The target was a DNA ligase from Tetragenococcus muriaticus, possibly a single domain of the enzyme. Its site was a largely polar surface of loops bordered by helical residues, and the binder was a nanobody (VHH). All structures and binding outcomes described here were computed rather than measured.

Target sequence: MAEVDSVFKDQTVVLTGKLNHYTRADAKNRIENLGGKVTESVSQSTDIVVAGEDAGSKLTKAQDLNITVWNEDQMVEAFEDSST

Starting nanobody: QVQLQESGGGLVQPGGSLRLSCAASGRSISDYQGSWFRQAPGKEREFVAVANAIGDGTFYADSVQGRFTVSRDDAKNTVYLQMNSLKPEDTAVYYCAIRIKDYYGEYTNYWGQGTQVTVSA

Computed backbone of the complex, before any changes:
């Protein structure tokens, strides 16, 4: 199996809010296929929070913990830049 | 080790403007997002704005959206917060912060000492 070369490799990601280009299930699957880990809770170990529209308390917690936040477009750009 | 120093605070009338600066030393900030937080008396520290290290991504608290602009100058190792249309509820000590992942994969937040912003008639 080819090694995944992506920004998601070994990264813990939380998705929050409404995504426009992906369902949350599809985004989760894509992130996991790229070597990432998707969790439901934001913690001090979270590497990236992807915030869609109307993101709620998870976005607030990520901001309070100063965790890297991406909008959906940044996530999609990362999907496109990854090798398969 | 990184040190952060905020400046540019002061007393301003409602509707006024201030520009805060956060100068970093000891480490380049080019790989880290630059964040602004504030703490009013008797309240918890709250997020204000962030400039991502990669791309043009910026995020703002709802209470400041459209009035504040965060930016960075990596050559000067400095993050800025332009505050327009200031309101009394913006009165707080403003802190900048960066979040750094160490060699062992553990995150640490680094904070400046804060700069006071007071918006009063």
């Amino acid at each position: 199996m080819a090694e995944v070369d992506s920004v998601f490799k070994d990264q813990t990601v939380v998705l929050t809010g409404k995504l426009n280009h992906y369902t949350r299930a599809d985004a989760k699957n894509r992130i996991e296929n790229l070597g990432g880990k998707v969790t439901e809770s934001v913690s001090q170990s979270t590497d990236i929070v992807v915030a869609g529209e109307d993101a709620g308390s998870k976005l607030t917690k990520a901001q309070d913990l100063n965790i890297t936040v991406w909008n959906e477009d940044q996530m999609v750009e990362a999907f496109e830049d990854s090798s398969t | 080790q990184v040190q952060l120093q905020e400046s540019g605070g002061g007393l301003v009338q409602p509707g006024g403007s201030l520009r805060l600066s956060c100068a970093a030393s000891g480490r380049s900030i080019s790989d880290y997002q630059g964040s602004w937080f504030r703490q009013a008396p008797g309240k918890e520290r709250e997020f204000v704005a962030v400039a991502n290290a990669i791309g043009d991504g910026t995020f703002y608290a709802d209470s400041v959206q459209g009035r504040f602009t965060v930016s960075r100058d990596d050559a000067k190792n400095t993050v800025y917060l332009q505050m327009n249309s200031l309101k009394p509820e913006d009165t707080a000590v403003y802190y900048c912060a960066i979040r750094i992942k160490d060699y062992y994969g553990e995150y640490t937040n680094y904070w400046g000492q804060g700069t006071q912003v007071t918006v009063s008639a």

Numbering ran sequentially along each chain, not by an antibody scheme. In the starting model, the first working design, binder Gln33, Ser35 and Asn109 hydrogen-bonded to target Asn66. CDR3 also reached the target loop from Gln44 to Asp47, while framework Phe37 and Phe47 rested against target Asp64 and Gln63, respectively.

Swapping Asn52 to Trp in CDR2 was predicted to weaken binding. Asn52 had hydrogen-bonded to the backbone of target Val69, where a bulky indole probably fitted poorly, although the variant could not be placed reliably.

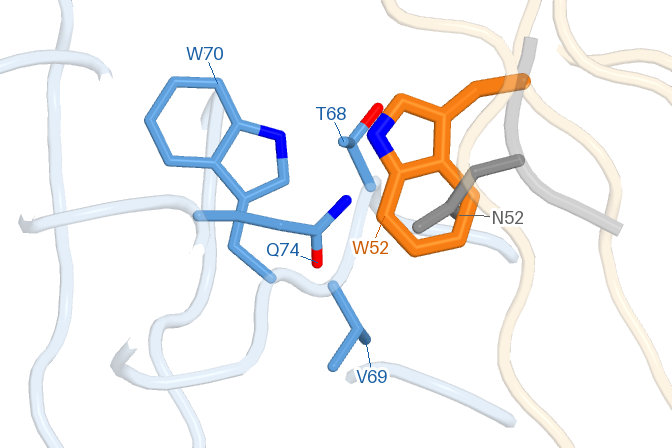
Asn52 to Trp near target Val69 and Trp70, with the old side chain gray, the new one orange and target residues blue. Each close-up shows one of several predicted models, with close polar atoms joined by dashes; only those that persist from model to model count as bonds in the text.

With Arg99 changed to Ile in CDR3, computed binding went down sharply. Arginine had hydrogen-bonded to the target backbone at Gln44 and Thr46 and lain against Asn66 and Ile67. No dependable pose emerged, but isoleucine's hydrocarbon side chain could not have supplied those bonds.

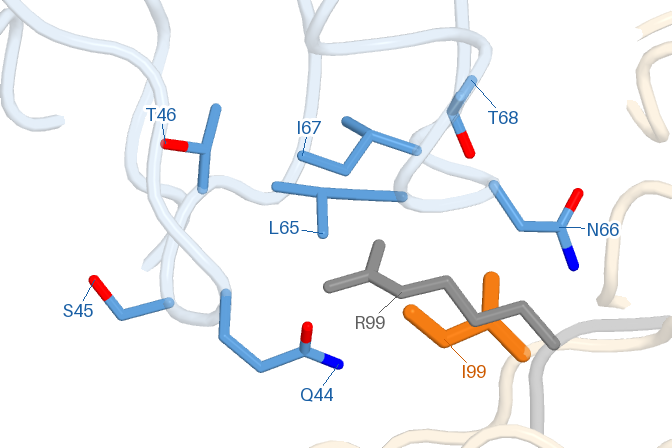
Arg99 to Ile beside target Gln44, Thr46 and Asn66.

Ile54 to Gln in CDR2 with Lys101 to Asn in CDR3 was computed to be strongly unfavorable. Ile54 had only grazed target Gln74, whereas Lys101 had formed a salt bridge with target Asp47. Losing that charge was a plausible cause, though neither swap was isolated and the pose was uncertain.

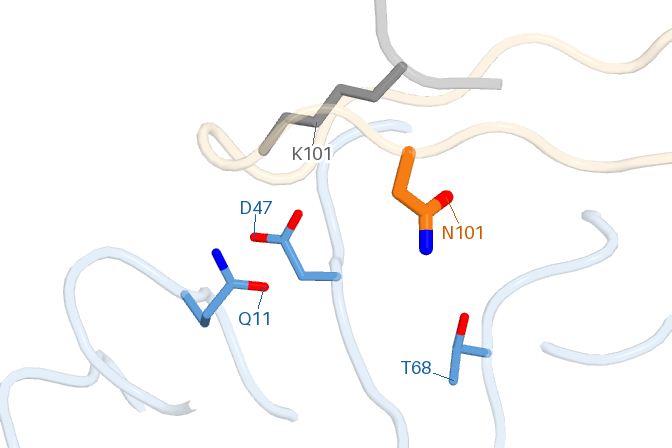
Lys101 to Asn, overlaid on the earlier pose, near target Asp47.

The next design changed Ile98 to Val and Arg99 to Val in CDR3 and was predicted to weaken binding greatly. Its contacts were unresolved. Ile98 had scarcely met target Asn66, so the missing arginine was the likelier explanation.

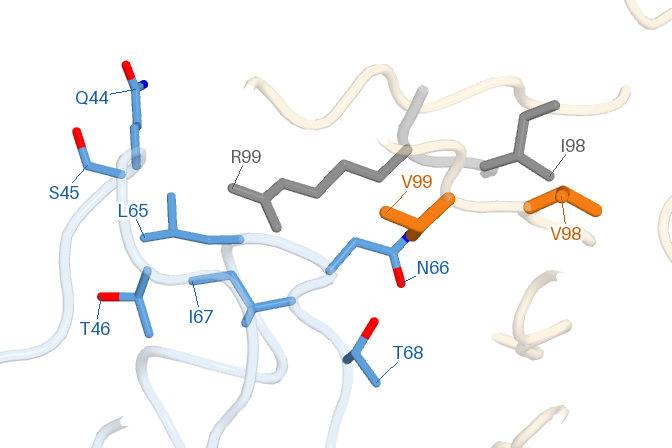
Ile98 to Val and Arg99 to Val near target Gln44, Thr46 and Asn66.

Asn52 to Gln with Asp56 to Gly, both in CDR2, was predicted to strengthen binding. Gln52 kept the backbone bond to target Val69 and added a hydrogen bond to target Gln74, perhaps through its longer reach. Gly56 brushed Gln74 where aspartate had made no steady contact, and binder Phe59 lost its packing against target Asn71. Both swaps entered the working design, their separate contributions unknown.

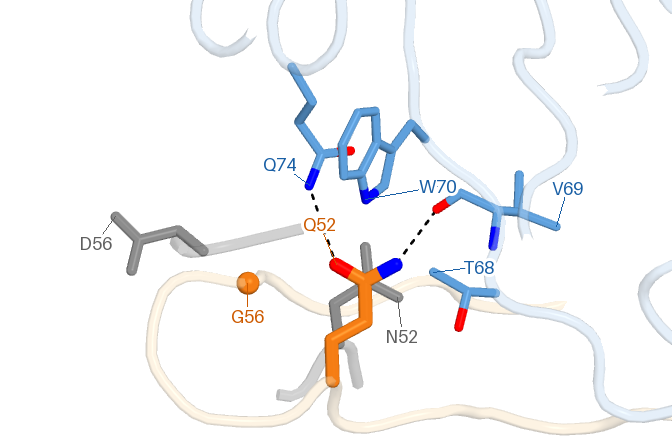
Asn52 to Gln and Asp56 to Gly near target Val69 and Gln74.

Phe59 to Tyr in CDR2, paired with Arg99 to Thr, sent computed binding far down. Phe59 had rested on target Val69 and Trp70. The variant had no trustworthy placement, but threonine was probably too short to replace arginine's backbone bonds.

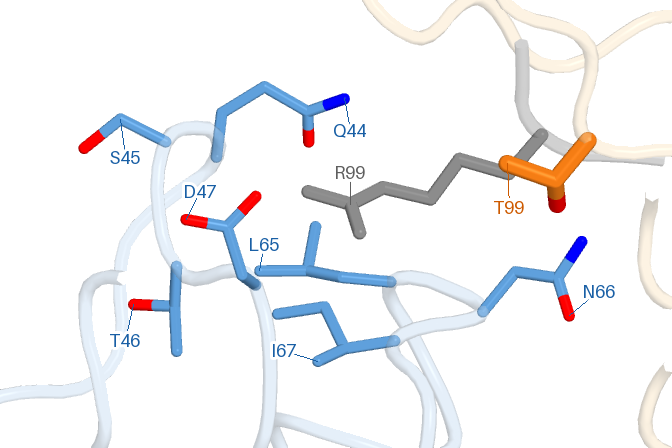
Arg99 to Thr, overlaid on the earlier pose, near target Gln44 and Thr46.

Combining Gly34 to Ala in CDR1 with Gln52 to Ser was computed to be unfavorable. Position 34 stayed out of steady contact, while Ser52 lost the bonds to target Val69 and Gln74 and merely skimmed Trp70. Binder Phe59 regained target Asn71, but Gln33 lost its bond to the target's Asn66 side chain and Phe37 left target Asp64, suggesting a shifted interface.

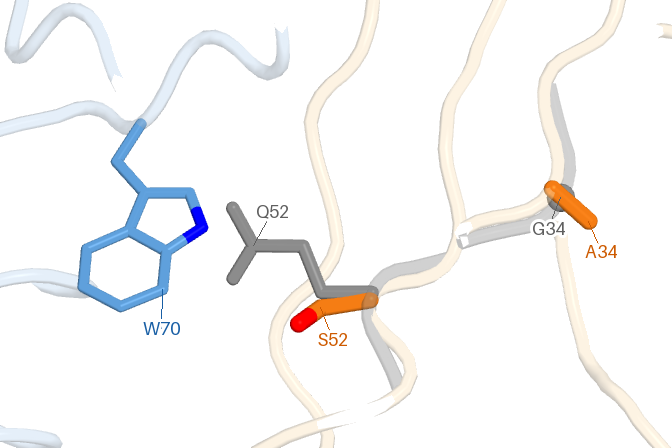
Gln52 to Ser and Gly34 to Ala, with target Trp70 and the old binder overlaid on the new pose.

Ser35 to Leu in CDR1 with Gly56 to Tyr was predicted to weaken binding substantially. Leucine could not reproduce serine's hydrogen bond to target Asn66, and tyrosine added bulk near target Gln74. Without a reliable pose, either remained a possible cause.

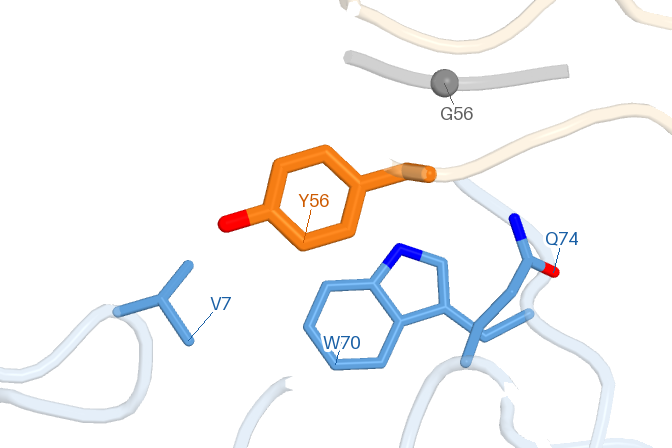
Gly56 to Tyr near target Val7, Trp70 and Gln74.

For Gly34 to Ala alone, computed binding went down. Neither residue contacted the target steadily, so contacts did not explain the result; glycine may have allowed a useful backbone shape.

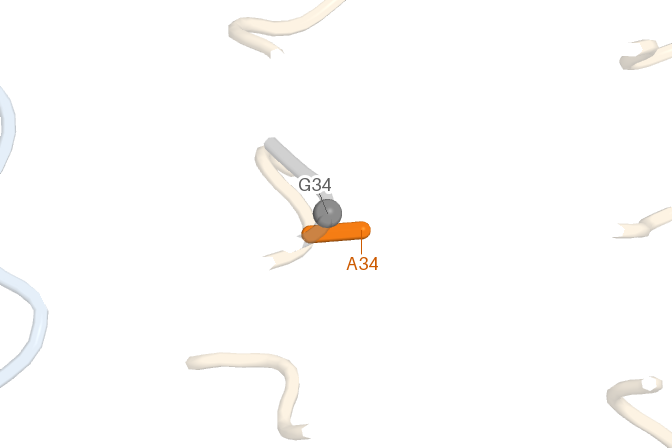
Gly34 to Ala, with no target residue close enough to draw.

A design carrying Gln52 to Asp and, in CDR3, Tyr103 to Asp was computed to be unfavorable. Its placement was doubtful. Tyr103 had lacked steady contact, but Gln52's bonds to target Val69 and Gln74 were at stake, and aspartate normally has no side-chain hydrogen to donate.

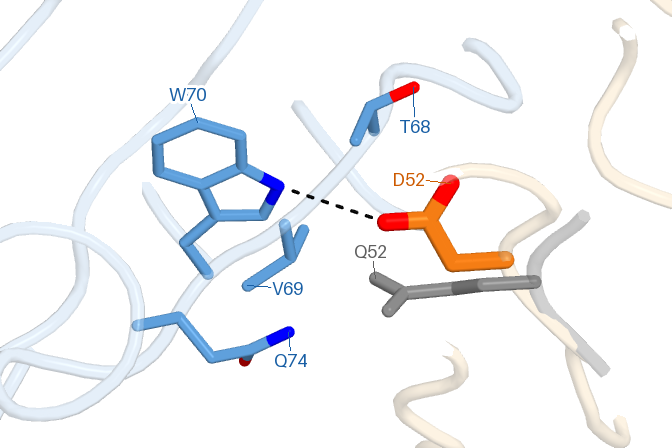
Gln52 to Asp near target Val69 and Gln74.

When Ser35 went to Arg and Ile98 to Ser, computed binding dropped steeply. Both original residues had lain by target Asn66, with Ser35 hydrogen-bonded to it. Arginine may have crowded that spot, though no credible pose confirmed this.

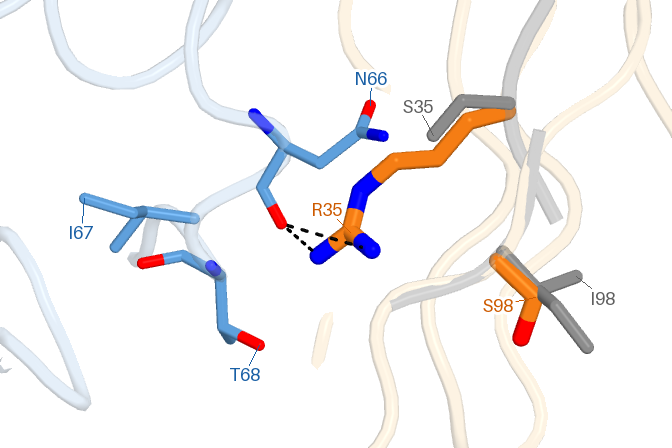
Ser35 to Arg and Ile98 to Ser near target Asn66, Ile67 and Thr68.

Gln33 to His in CDR1 with Gly56 to Thr was predicted to weaken binding. In the working design, Gln33 had hydrogen-bonded to target Thr68 and to the backbone and side chain of target Asn66. Histidine bonded to and packed against Thr68 but let go of Asn66. Thr56, like glycine, only grazed target Gln74, and binder Gln52 lost its bond there. Either loss could have mattered.

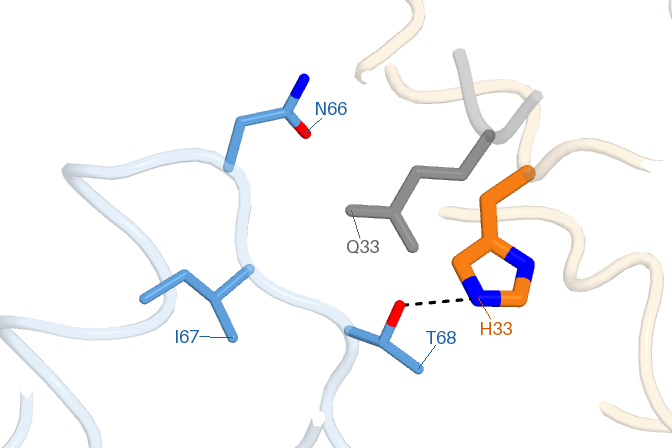
Gln33 to His beside target Asn66 and Thr68.

Changing Gln33 to Ser and Lys101 to Arg was computed to be unfavorable. The new contacts could not be established. Arginine preserved the charge facing target Asp47, if not the geometry, while serine was probably too short to span target Asn66 and Thr68.

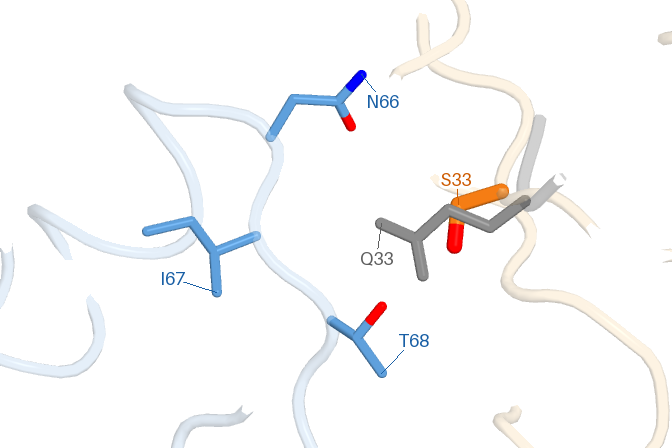
Gln33 to Ser beside target Asn66 and Thr68.

With Arg99 to Ser and Lys101 to Tyr, computed binding fell heavily. The model settled on no clear pose, but the swaps removed both the arginine that held the target's Gln44 and Thr46 backbone and the charge paired with its Asp47, presumably releasing that loop.

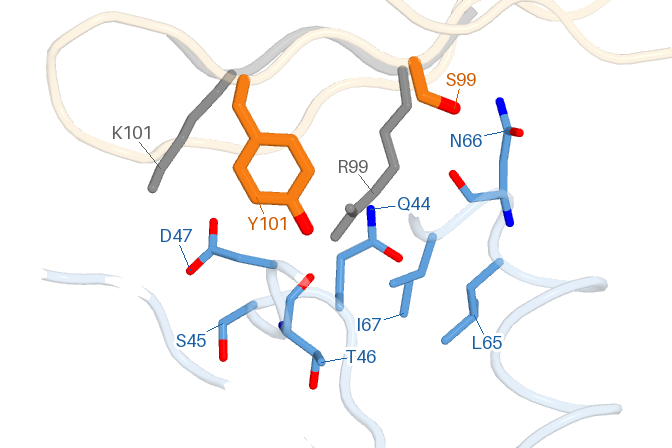
Arg99 to Ser and Lys101 to Tyr, overlaid on the earlier pose, near target Gln44, Thr46 and Asp47.

Gly57 to Asn in CDR2 with Tyr107 to His in CDR3 was computed to be favorable. Asn57 turned a glancing contact with target Gln74 into a hydrogen bond. His107 kept tyrosine's hydrogen bond to target Asp47, bonded to the Gln44 backbone and packed against Ser45. Binder Lys101 also gained a backbone bond to target Asp10 and packing against Asp47. Either swap may have helped, and both joined the working design.

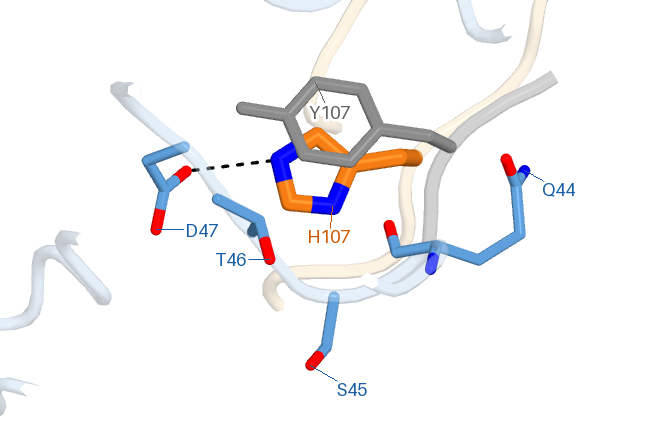
Tyr107 to His beside target Gln44, Ser45 and Asp47.

Asn57 to Tyr with Ile98 to Tyr was predicted to weaken binding markedly. Tyr57 traded the bond to target Gln74 for packing against Gln74 and Glu77 and a hydrogen bond to Glu77. Position 98 still hardly met target Asn66, but binder Gln33 lost its bonds to that residue, which may have outweighed the new contacts.

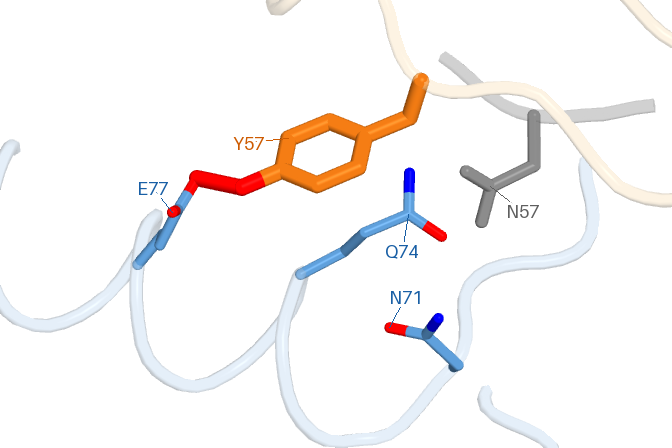
Asn57 to Tyr near target Gln74 and Glu77.

After Asn57 to His and, in CDR3, Asn109 to Gly, computed binding went down. Histidine leaned on target Gln74 without the hydrogen bond, and glycine gave up Asn109's bonds to target Asn66 and the Leu65 backbone. Both losses plausibly contributed.

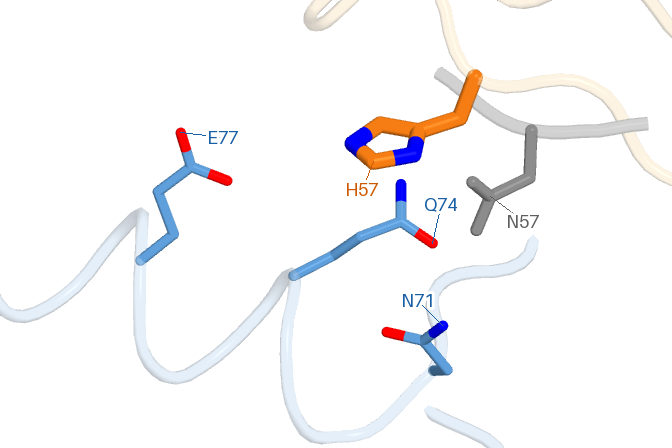
Asn57 to His near target Asn71, Gln74 and Glu77.

Pairing His107 to Thr with Asn109 to Leu was computed to be highly unfavorable. The binder's position was uncertain. Threonine may have fallen short of target Gln44 and Asp47, and leucine lacked the amide that had bonded to target Leu65 and Asn66.

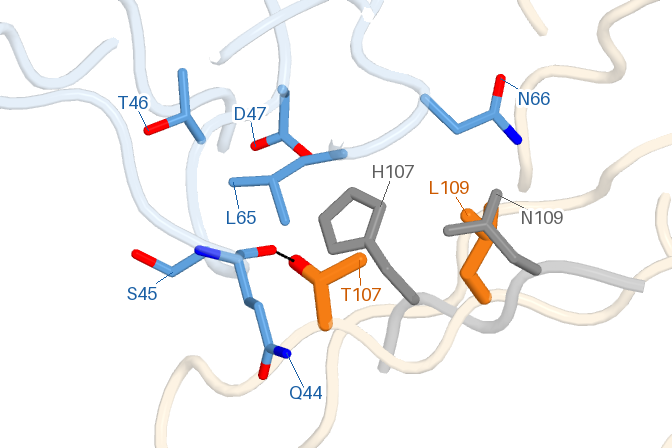
His107 to Thr and Asn109 to Leu near target Gln44, Asp47, Leu65 and Asn66.

With Ser35 swapped to Thr, computed binding went up. Threonine kept the hydrogen bond to target Asn66 and also packed against it, probably through its extra methyl group. The swap was carried into the working design.

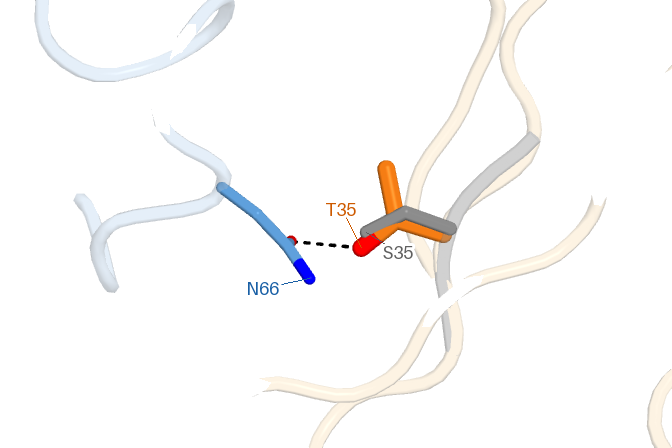
Ser35 to Thr beside target Asn66.

That design was the best overall, combining Ser35 to Thr, Asn52 to Gln, Asp56 to Gly, Gly57 to Asn and Tyr107 to His. It was predicted to bind far better than the start, with moderate confidence in the modelled interface.

Final nanobody: QVQLQESGGGLVQPGGSLRLSCAASGRSISDYQGTWFRQAPGKEREFVAVAQAIGGNTFYADSVQGRFTVSRDDAKNTVYLQMNSLKPEDTAVYYCAIRIKDYYGEHTNYWGQGTQVTVSA

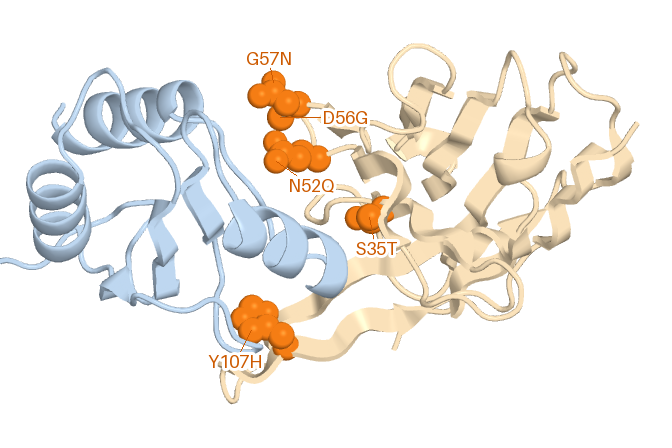
The final complex, with the target pale blue, the binder pale orange and side chains that differ from the start as orange spheres.

The predictions favored polar side chains of well-matched length. Around target Asn66, these were amides at binder positions 33 and 109 and a small hydroxyl residue, preferably threonine, at 35. The target loop from Gln44 to Asp47 was served by Arg99 reaching its backbone, Lys101 pairing with Asp47, and His107, which in the final model bonded to Asp47 and packed against it and Ser45. Binder Gln52 and Asn57 offered amides to target Gln74, with Gln52 also holding the Val69 backbone. Framework Phe37 and Phe47 supplied aromatic packing but were never varied.

Every design that replaced Arg99 was computed to be much worse. The predictions also disfavored alanine at binder position 34 and tryptophan at 52 and, on the evidence of paired swaps, bulky residues at 35, loss of the charge at 101 and changes that gave up hydrogen bonds to target Asn66.